The starting design is an antibody Fv set against a largely helical surface of an OmpH family outer membrane protein from Negativicutes, possibly a single domain of it. Whether a mutation strengthens, weakens or maintains binding is judged by computation, and the structures too are computed, not measured.

The target sequence is MKKLIATLMTAATLTFGVSATTFAAPQATTATTATVAYINTQVILSSYPGIENIAKEISDKQIALQNSFNEQAKTLDEQARQDLQVKLNKELAEFENSKMEPVQKAIGKAIEKVAKANKVDSIVNSNMMVFGGKDLTDEVVKSLK

The starting design is VH: EVQLVESGGGLVQPKGSLKLSCAASGFTFSSSWMNWVRQAPGKGLEWVARILTKSLDYVTYYADSVKDRFTISRDDSQSMLYLQMNNLKTEDTAMYYCVRFPFDYWGQGTSVTVSS VL: DIQMTQSPASLSASVGETVTITCRASGNVLKLLAWFQQKQGKSPQLLVYNADGLADGVPSRFSGSGSGTQYSLKINSLQPEDFGSYYCQHNLFVPFTFGGGTKLEIK

Folding the sequences together gives this model.
Amino acid sequence: MKKLIATLMTAATLTFGVSATTFAAPQATTATTATVAYINTQVILSSYPGIENIAKEISDKQIALQNSFNEQAKTLDEQARQDLQVKLNKELAEFENSKMEPVQKAIGKAIEKVAKANKVDSIVNSNMMVFGGKDLTDEVVKSLK
Amino acid sequence: EVQLVESGGGLVQPKGSLKLSCAASGFTFSSSWMNWVRQAPGKGLEWVARILTKSLDYVTYYADSVKDRFTISRDDSQSMLYLQMNNLKTEDTAMYYCVRFPFDYWGQGTSVTVSS
Amino acid sequence: DIQMTQSPASLSASVGETVTITCRASGNVLKLLAWFQQKQGKSPQLLVYNADGLADGVPSRFSGSGSGTQYSLKINSLQPEDFGSYYCQHNLFVPFTFGGGTKLEIK
Repeated sequence: MKKLIATLMTAATLTFGVSATTFAAPQATTATTATVAYINTQVILSSYPGIENIAKEISDKQIALQNSFNEQAKTLDEQARQDLQVKLNKELAEFENSKMEPVQKAIGKAIEKVAKANKVDSIVNSNMMVFGGKDLTDEVVKSLK
Repeated sequence: EVQLVESGGGLVQPKGSLKLSCAASGFTFSSSWMNWVRQAPGKGLEWVARILTKSLDYVTYYADSVKDRFTISRDDSQSMLYLQMNNLKTEDTAMYYCVRFPFDYWGQGTSVTVSS
Repeated sequence: DIQMTQSPASLSASVGETVTITCRASGNVLKLLAWFQQKQGKSPQLLVYNADGLADGVPSRFSGSGSGTQYSLKINSLQPEDFGSYYCQHNLFVPFTFGGGTKLEIK
């Protein structure tokens, strides 16, 4: 449960970064029948309360940084221009992370709550399910309201 | 296999009404968010409406161009999606597609012509 | 609402060429960006989801990329069956708007 939820949270955040497949995974316990459920992380993110405002804030920041680059770059040589671009890209990435971290935490808590309520052992992203499992997507969405 | 089959299109006069249907099979319809998307002749794609599941209170959303004239609904026991279109305008002339969110399966479409 | 600006509106290319279609969103769509192919007289089909994920059955010569407001669809080694129209769409929040389309003609 905790291992797979953490993996899904990392996978759910791929729109903002790459999840490493290096798990600090606990050893599998005894072989038992596991109850597996799935979620559609695209649906959950699309349904997150206030996601439109968060996307707008990130967009406004990106525009502001682009305008700042355009003004400052007018008097810079090529190396200084490159250094400025790196600095502003880092600033944008940090801003995006700061706006998305609460979203990721809230979704992770909702997934954990729904998993416990449904007594499931594991939750995976829907694109990893070939056959079977219970779809818990709507319950996660409802939990976020 | 996932199948979405639209029906109910046809020729209708302006200010008239028409109800489209979409029969779904090959997936758990009652667990899926459903959409209508349209395409005017020779034009691009326009999203029209979305309806959520029962567990999310069947909440509906509409494009501004159809708001207050169109009503999306569903019958989960029959795996049917509907689009009631009222006060039709010539601008509503299009092929109408039934689409599962996240837009991974589309029906073949049903044609609606609103002719003055 | 998010506006999707797609370019070019039309494109002619020879078999074997590589083409790129671009899509600009008026706001950040957080990589919830899809690409569709529509052949003449047929329904659209999903090619790419989440900016860079290939839908099942889509040949590997198709690839998507991008983030924020700028996205691209690349078709390597163009084949005759790739003729048709291509649309981008965001699906982050309603309304789920589409780009204006790109008509790809094979010489």

Heavy and light chain residues carry the prefixes H: and L:, and target residues carry none. Numbering is sequential along each chain and follows no antibody scheme.

The heavy chain gathers around Asp138, which hydrogen-bonds with H:Trp33, H:Thr53 and H:Ser55, while H:Leu56 packs alongside. Its third loop rests on Gln42 and Val43. The light chain covers the helical stretch from Gln42 to Ser59, with L:Leu30 and L:Leu92 meeting Ile51. Each trial is compared with the baseline, the best design up to that point.

Trial 1 puts tryptophan in place of H:Leu56, which packs against Asp138, Val141 and Lys142, and isoleucine in place of L:Asn50, which grazes Gln42. The pair is predicted to be harmful. No reliable pose emerges, so contacts cannot explain the loss, though the indole ring may be too large for the leucine's space.

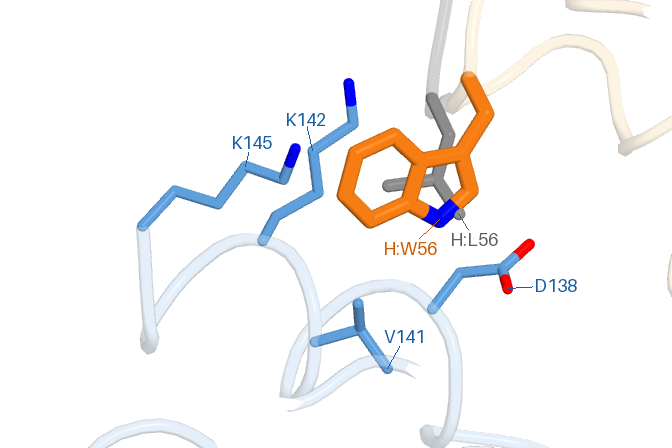
Tryptophan (new side chain, orange) in place of H:Leu56 (old side chain, gray), with target residues Asp138, Val141 and Lys142 (blue). Dashes in these pictures mark polar contacts in a single prediction; a bond that most other predictions lack is treated as absent in the text.

Trial 2 has asparagine in place of H:Pro102, leucine in place of L:Asn28 and valine in place of L:Leu30. The proline lies on Gln42, L:Asn28 touches Ile58 and makes a backbone hydrogen bond to Ser59, and L:Leu30 contacts Phe16, Ile51 and Met100. This design is predicted to bind much worse. Its placement is uncertain, and no one mutation can be blamed.

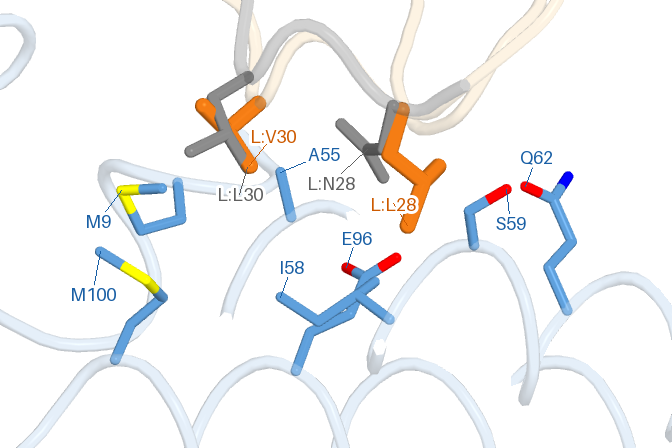
Leucine in place of L:Asn28 and valine in place of L:Leu30, with Ile58, Ser59 and Met100.

In trial 3, glutamine stands in place of H:Ser55, a hydrogen-bonding partner of Asp138, and isoleucine in place of L:Leu30 on its hydrophobic patch. Predicted binding is worse, and the complex cannot be modelled with confidence. Glutamine may overreach the aspartate, or isoleucine, which branches nearer the backbone, may fit the patch less well.

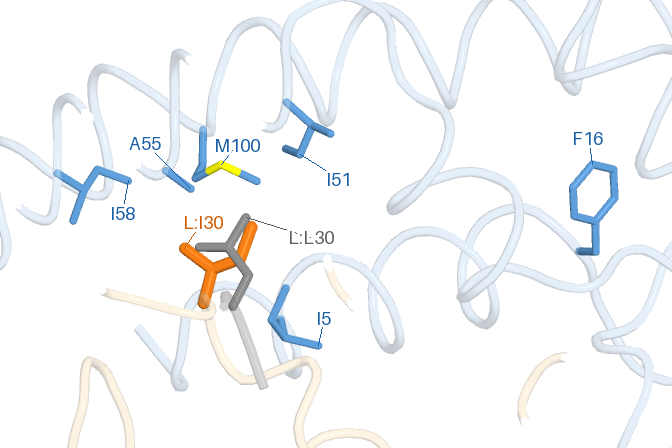
Isoleucine in place of L:Leu30, with Phe16, Ile51 and Met100.

Trial 4 alters both regions, with asparagine in place of H:Ser55 and valine in place of H:Leu56, both at Asp138, and phenylalanine in place of L:Leu30 at Ile51. The combination is predicted to be very harmful and yields no dependable pose. Each mutation preserves polar or hydrophobic character, which suggests that shape also matters at one or more of these sites.

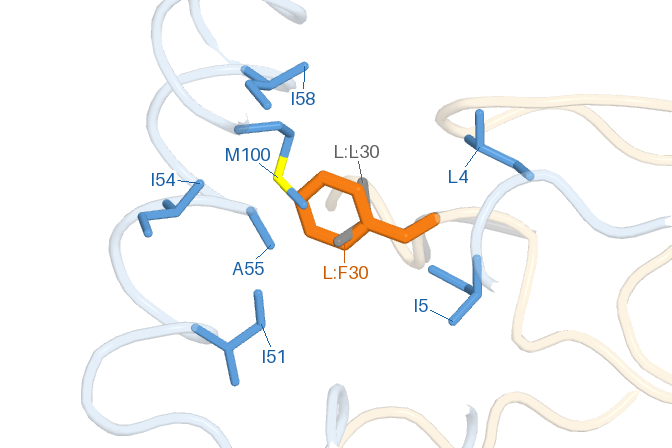
Phenylalanine in place of L:Leu30, with Ile51, Ile58 and Met100.

Trial 5 introduces leucine in place of L:Asn50, at the edge of Gln42, and tryptophan in place of L:Leu92, which packs on Ile51 and hydrogen-bonds to Ser46 through the backbone. The result is predicted to bind far worse. Without a trustworthy pose, crowding by the tryptophan is only a guess.

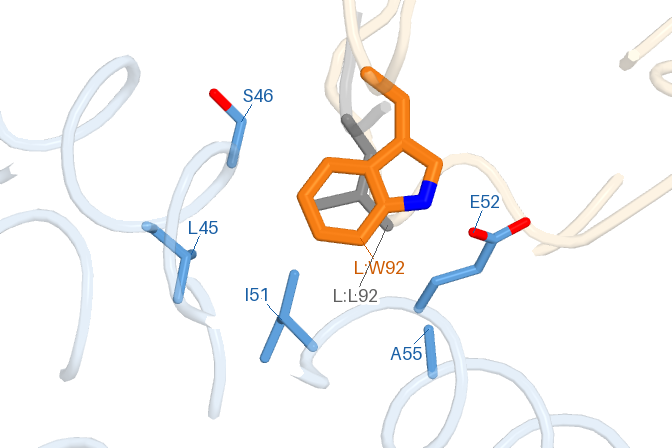
Tryptophan in place of L:Leu92, with Ser46, Ile51 and Glu52.

Trial 6 puts tyrosine in place of L:Asn28, the residue against Ile58 and Ser59. The mutation is predicted to be very helpful and enters the baseline. Tyrosine retains the backbone hydrogen bond to Ser59 and packs along Ile58, Ser59 and Gln62. Its broad ring probably covers helix surface that asparagine cannot reach. Elsewhere H:Trp33 picks up Ser47, and the gain comes despite the loss of hydrogen bonds from H:Trp33 to Asp138 and from L:Asn91 to Gln42.

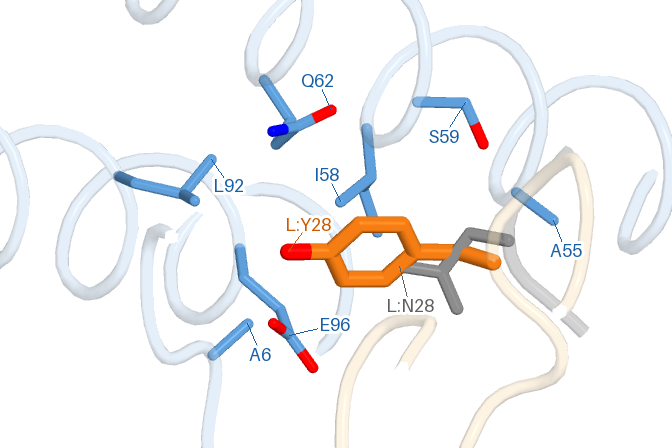
Tyrosine in place of L:Asn28, with Ile58, Ser59 and Gln62.

Trial 7 combines lysine in place of H:Ser55, threonine in place of H:Pro102 and threonine in place of L:Gly27. The serine bonds to Asp138 and, through the backbone, to Lys142; the proline rests on Gln42; the glycine brushes Ser59. Binding is predicted to be far worse. Lysine forms a salt bridge with Glu139 but loses the hydrogen bond to Asp138, and both threonines make only glancing contact. The pose shifts, and the bonds from L:Tyr28 to Ser59 and L:Asn50 to Gln42 disappear. The new charge pair apparently cannot repay these losses.

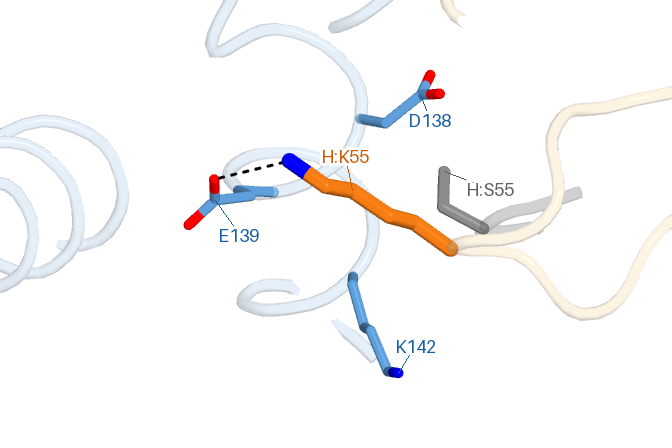
Lysine in place of H:Ser55, with Asp138, Glu139 and Lys142.

Trial 8 pairs threonine in place of L:Gly27, beside Ser59, with valine in place of L:Phe93, which packs on Glu52. Together they are predicted to be harmless but no improvement, so the baseline stays. Valine still reaches Glu52, suggesting that the ring is dispensable, while threonine skims the helix. In a shifted pose, L:Tyr28 and L:Leu30 gain Ala55 and H:Trp33 regains its bond to Asp138, perhaps offsetting the loss of the tyrosine's backbone bond to Ser59.

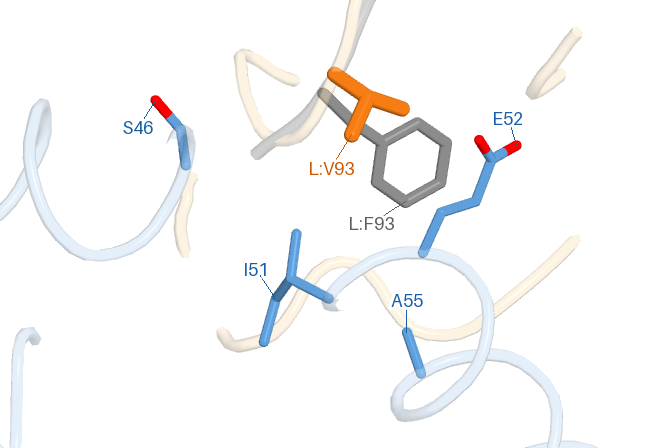
Valine in place of L:Phe93, with Ile51, Glu52 and Ala55.

Trial 9 uses lysine in place of L:Gly27 and arginine in place of L:Phe93, at the same contacts with Ser59 and Glu52. This version is predicted to bind much worse. Arginine makes a salt bridge with Glu52, and lysine hardly touches Ser59. The contacts do not explain the drop, although charged groups are costly to strip of water and a salt bridge need not recover that cost.

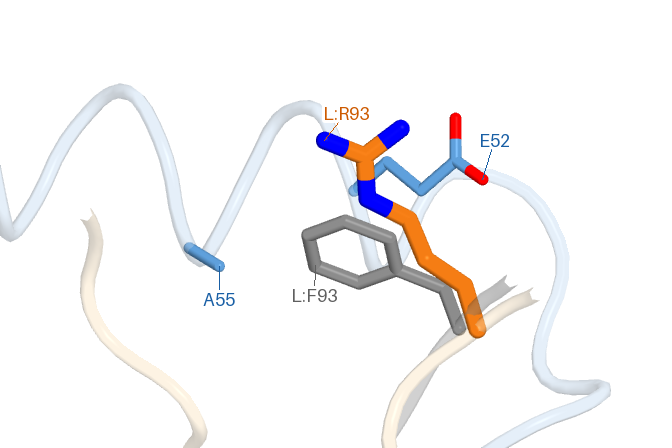
Arginine in place of L:Phe93, with Glu52 and Ala55.

Trial 10 sets isoleucine in place of H:Phe101, which lies on Val43, and glycine in place of L:Lys31, which has no steady target contact. The pair is predicted to be helpful, and both mutations are carried forward. Isoleucine keeps the Val43 contact, and glycine just grazes Met1. As the pose shifts, H:Trp33 bonds to Asp138 and L:Leu32 packs on Gln42, while H:Pro102 leaves Gln42. A smaller hydrophobe may let the loop settle better, but removing the lysine could equally be responsible.

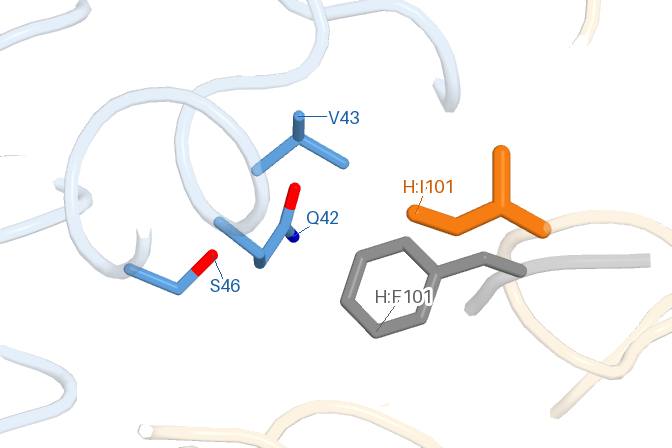
Isoleucine in place of H:Phe101, with Gln42, Val43 and Ser46.

Trial 11 places tyrosine where H:Leu56 packs on Asp138, Val141 and Lys142, and methionine where L:Tyr28 lies along Ile58, Ser59 and Gln62. It also has histidine in place of L:Gly53, which lacks a steady contact. The set is predicted to be very harmful, and no convincing pose is found. Giving up the ring of L:Tyr28 is a plausible cause, though not an isolated one.

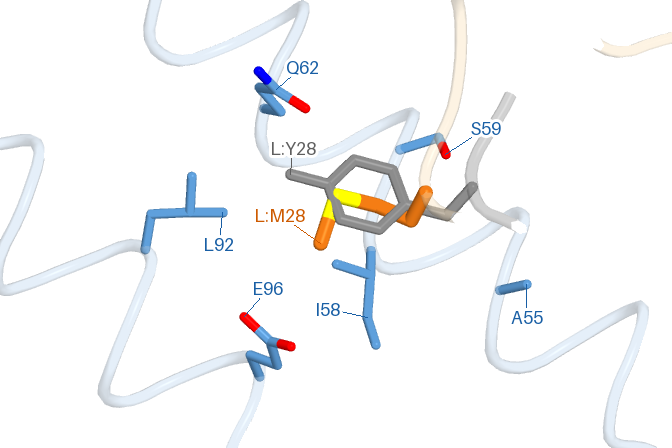
Methionine in place of L:Tyr28, with Ile58, Ser59 and Gln62.

Trial 12 brings together threonine in place of H:Pro102, now only brushing Asn40, threonine in place of L:Gly27 near Ser59, and valine in place of L:Phe93 on Glu52. The design is predicted to bind better and becomes the baseline. H:Thr102 packs on Gln42, L:Thr27 hydrogen-bonds to Ser59, and L:Val93 holds Glu52. L:Asn91 recovers its bond to Gln42, while L:Asn50 loses its packing there and L:Tyr28 its backbone bond. All three mutations have appeared before without a gain, so their value probably depends on the surrounding residues and the pose.

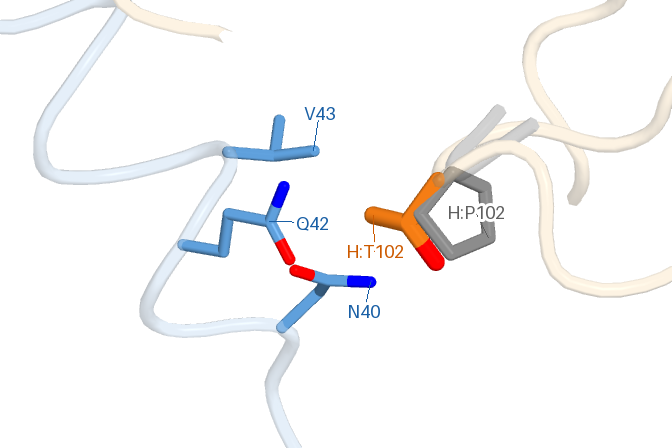
Threonine in place of H:Pro102, with Asn40, Gln42 and Val43.

Trial 13 has serine in place of H:Leu56, isoleucine in place of H:Thr102 and isoleucine in place of L:Val93. The old residues pack on the Asp138 helix, Gln42 and Glu52, respectively. The prediction is for far worse binding. Both isoleucines keep their partners, but serine loses Val141 and Lys142 and scarcely reaches Asp138. That missing hydrophobic packing is the likeliest cause.

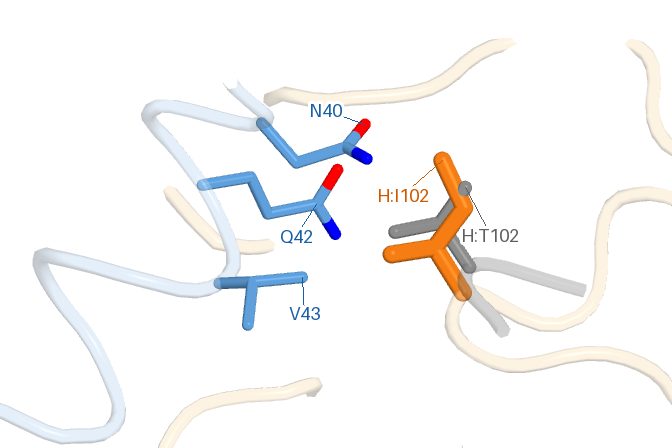
Isoleucine in place of H:Thr102, with Asn40, Gln42 and Val43.

Trial 14 tests histidine in place of H:Ser55, bonded to Asp138 and Lys142; arginine in place of H:Ile101, on Val43; and glycine in place of L:Asn91, bonded to Gln42. These mutations are predicted to be harmful. Histidine packs on Asp138, Glu139 and Lys142 but keeps only the backbone bond. Arginine abandons Val43 for a salt bridge with Asp135, glycine gives up Gln42, and H:Trp33 loses Val141. The new contacts seem a poor exchange for the old.

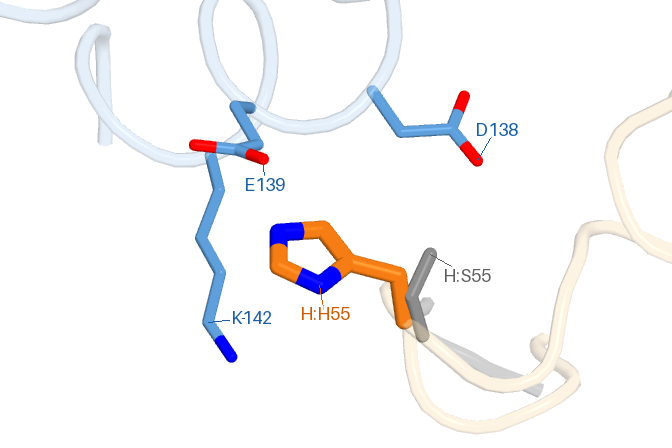
Histidine in place of H:Ser55, with Asp138, Glu139 and Lys142.

Trial 15 puts phenylalanine in place of H:Thr102, on Gln42, and asparagine in place of L:Tyr28, which by now spans Ala55, Ile58, Ser59 and Gln62. The design is predicted to bind much worse. Phenylalanine adds Val43, but asparagine retains only Ser59, and H:Trp33 loses Val141. In light of trial 6, the missing tyrosine probably accounts for much of the loss.

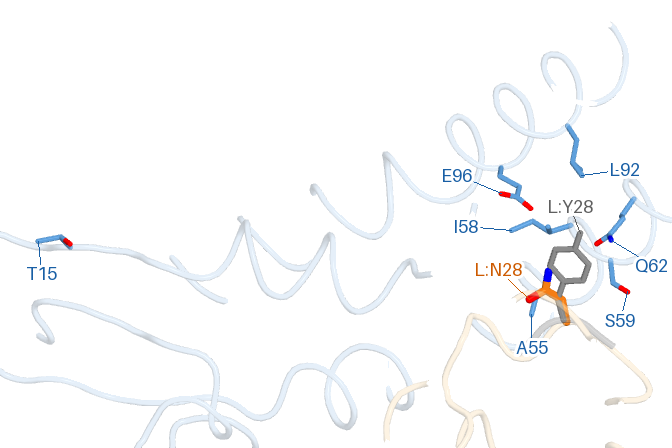
Asparagine in place of L:Tyr28, with Ala55, Ile58, Ser59 and Gln62.

Trial 16 introduces aspartate in place of H:Ser31, which lightly touches Asp135. It is predicted to be harmless, with no gain, and is not kept. The aspartate also only grazes Asp135, so the like charges may be too exposed to solvent to matter.

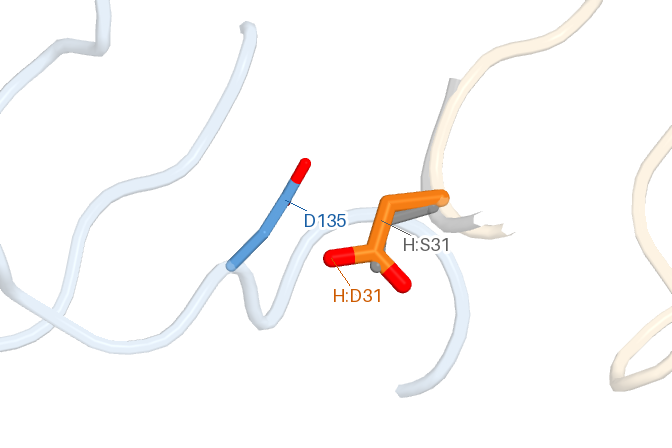
Aspartate in place of H:Ser31, with Asp135.

The best design overall is that of trial 12, which has a confidently modelled interface and is predicted to bind far better than the start. It carries H:Ile101, H:Thr102, L:Thr27, L:Tyr28, L:Gly31 and L:Val93.

Its sequence is VH: EVQLVESGGGLVQPKGSLKLSCAASGFTFSSSWMNWVRQAPGKGLEWVARILTKSLDYVTYYADSVKDRFTISRDDSQSMLYLQMNNLKTEDTAMYYCVRITFDYWGQGTSVTVSS VL: DIQMTQSPASLSASVGETVTITCRASTYVLGLLAWFQQKQGKSPQLLVYNADGLADGVPSRFSGSGSGTQYSLKINSLQPEDFGSYYCQHNLVVPFTFGGGTKLEIK

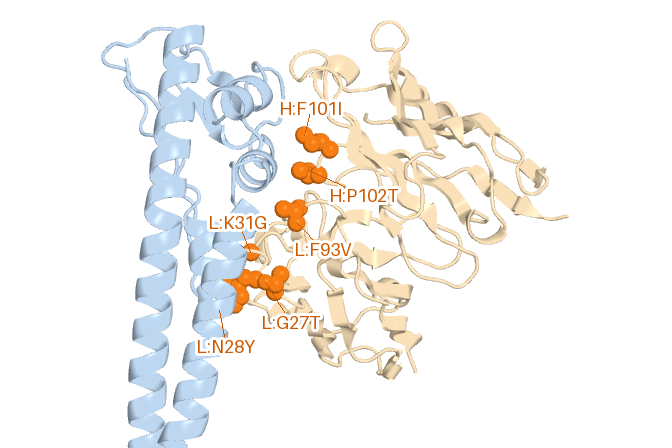
The whole final complex, with the target pale blue, the binder pale orange and side chains that differ from the start as orange spheres.

For this target, the predictions most clearly favor tyrosine at light position 28, lying along the helix from Ala55 to Gln62, the only gain traced to a single mutation. The other preferences are inferred from combinations and modelled contacts. Asp138 is best served by H:Trp33 and the small hydroxyl side chains of H:Thr53 and H:Ser55, with H:Leu56 covering Val141 and Lys142. The patch around Ile51 suits L:Leu30 and L:Leu92. Compact, branched side chains suffice at H:Ile101 on Val43, H:Thr102 on Gln42 and L:Val93 on Glu52. Polar partners complete the interface: L:Asn91 for Gln42, L:Thr27 for Ser59 and the framework residue L:Tyr49 for Asn127.

The predictions disfavor reshaping the interface leucines or enlarging H:Ser55, since every design that does so loses ground. They also disfavor adding long, positive side chains to reach Glu52, Asp135 or Glu139: each such salt bridge forms in the model, yet each of those designs is predicted to bind worse.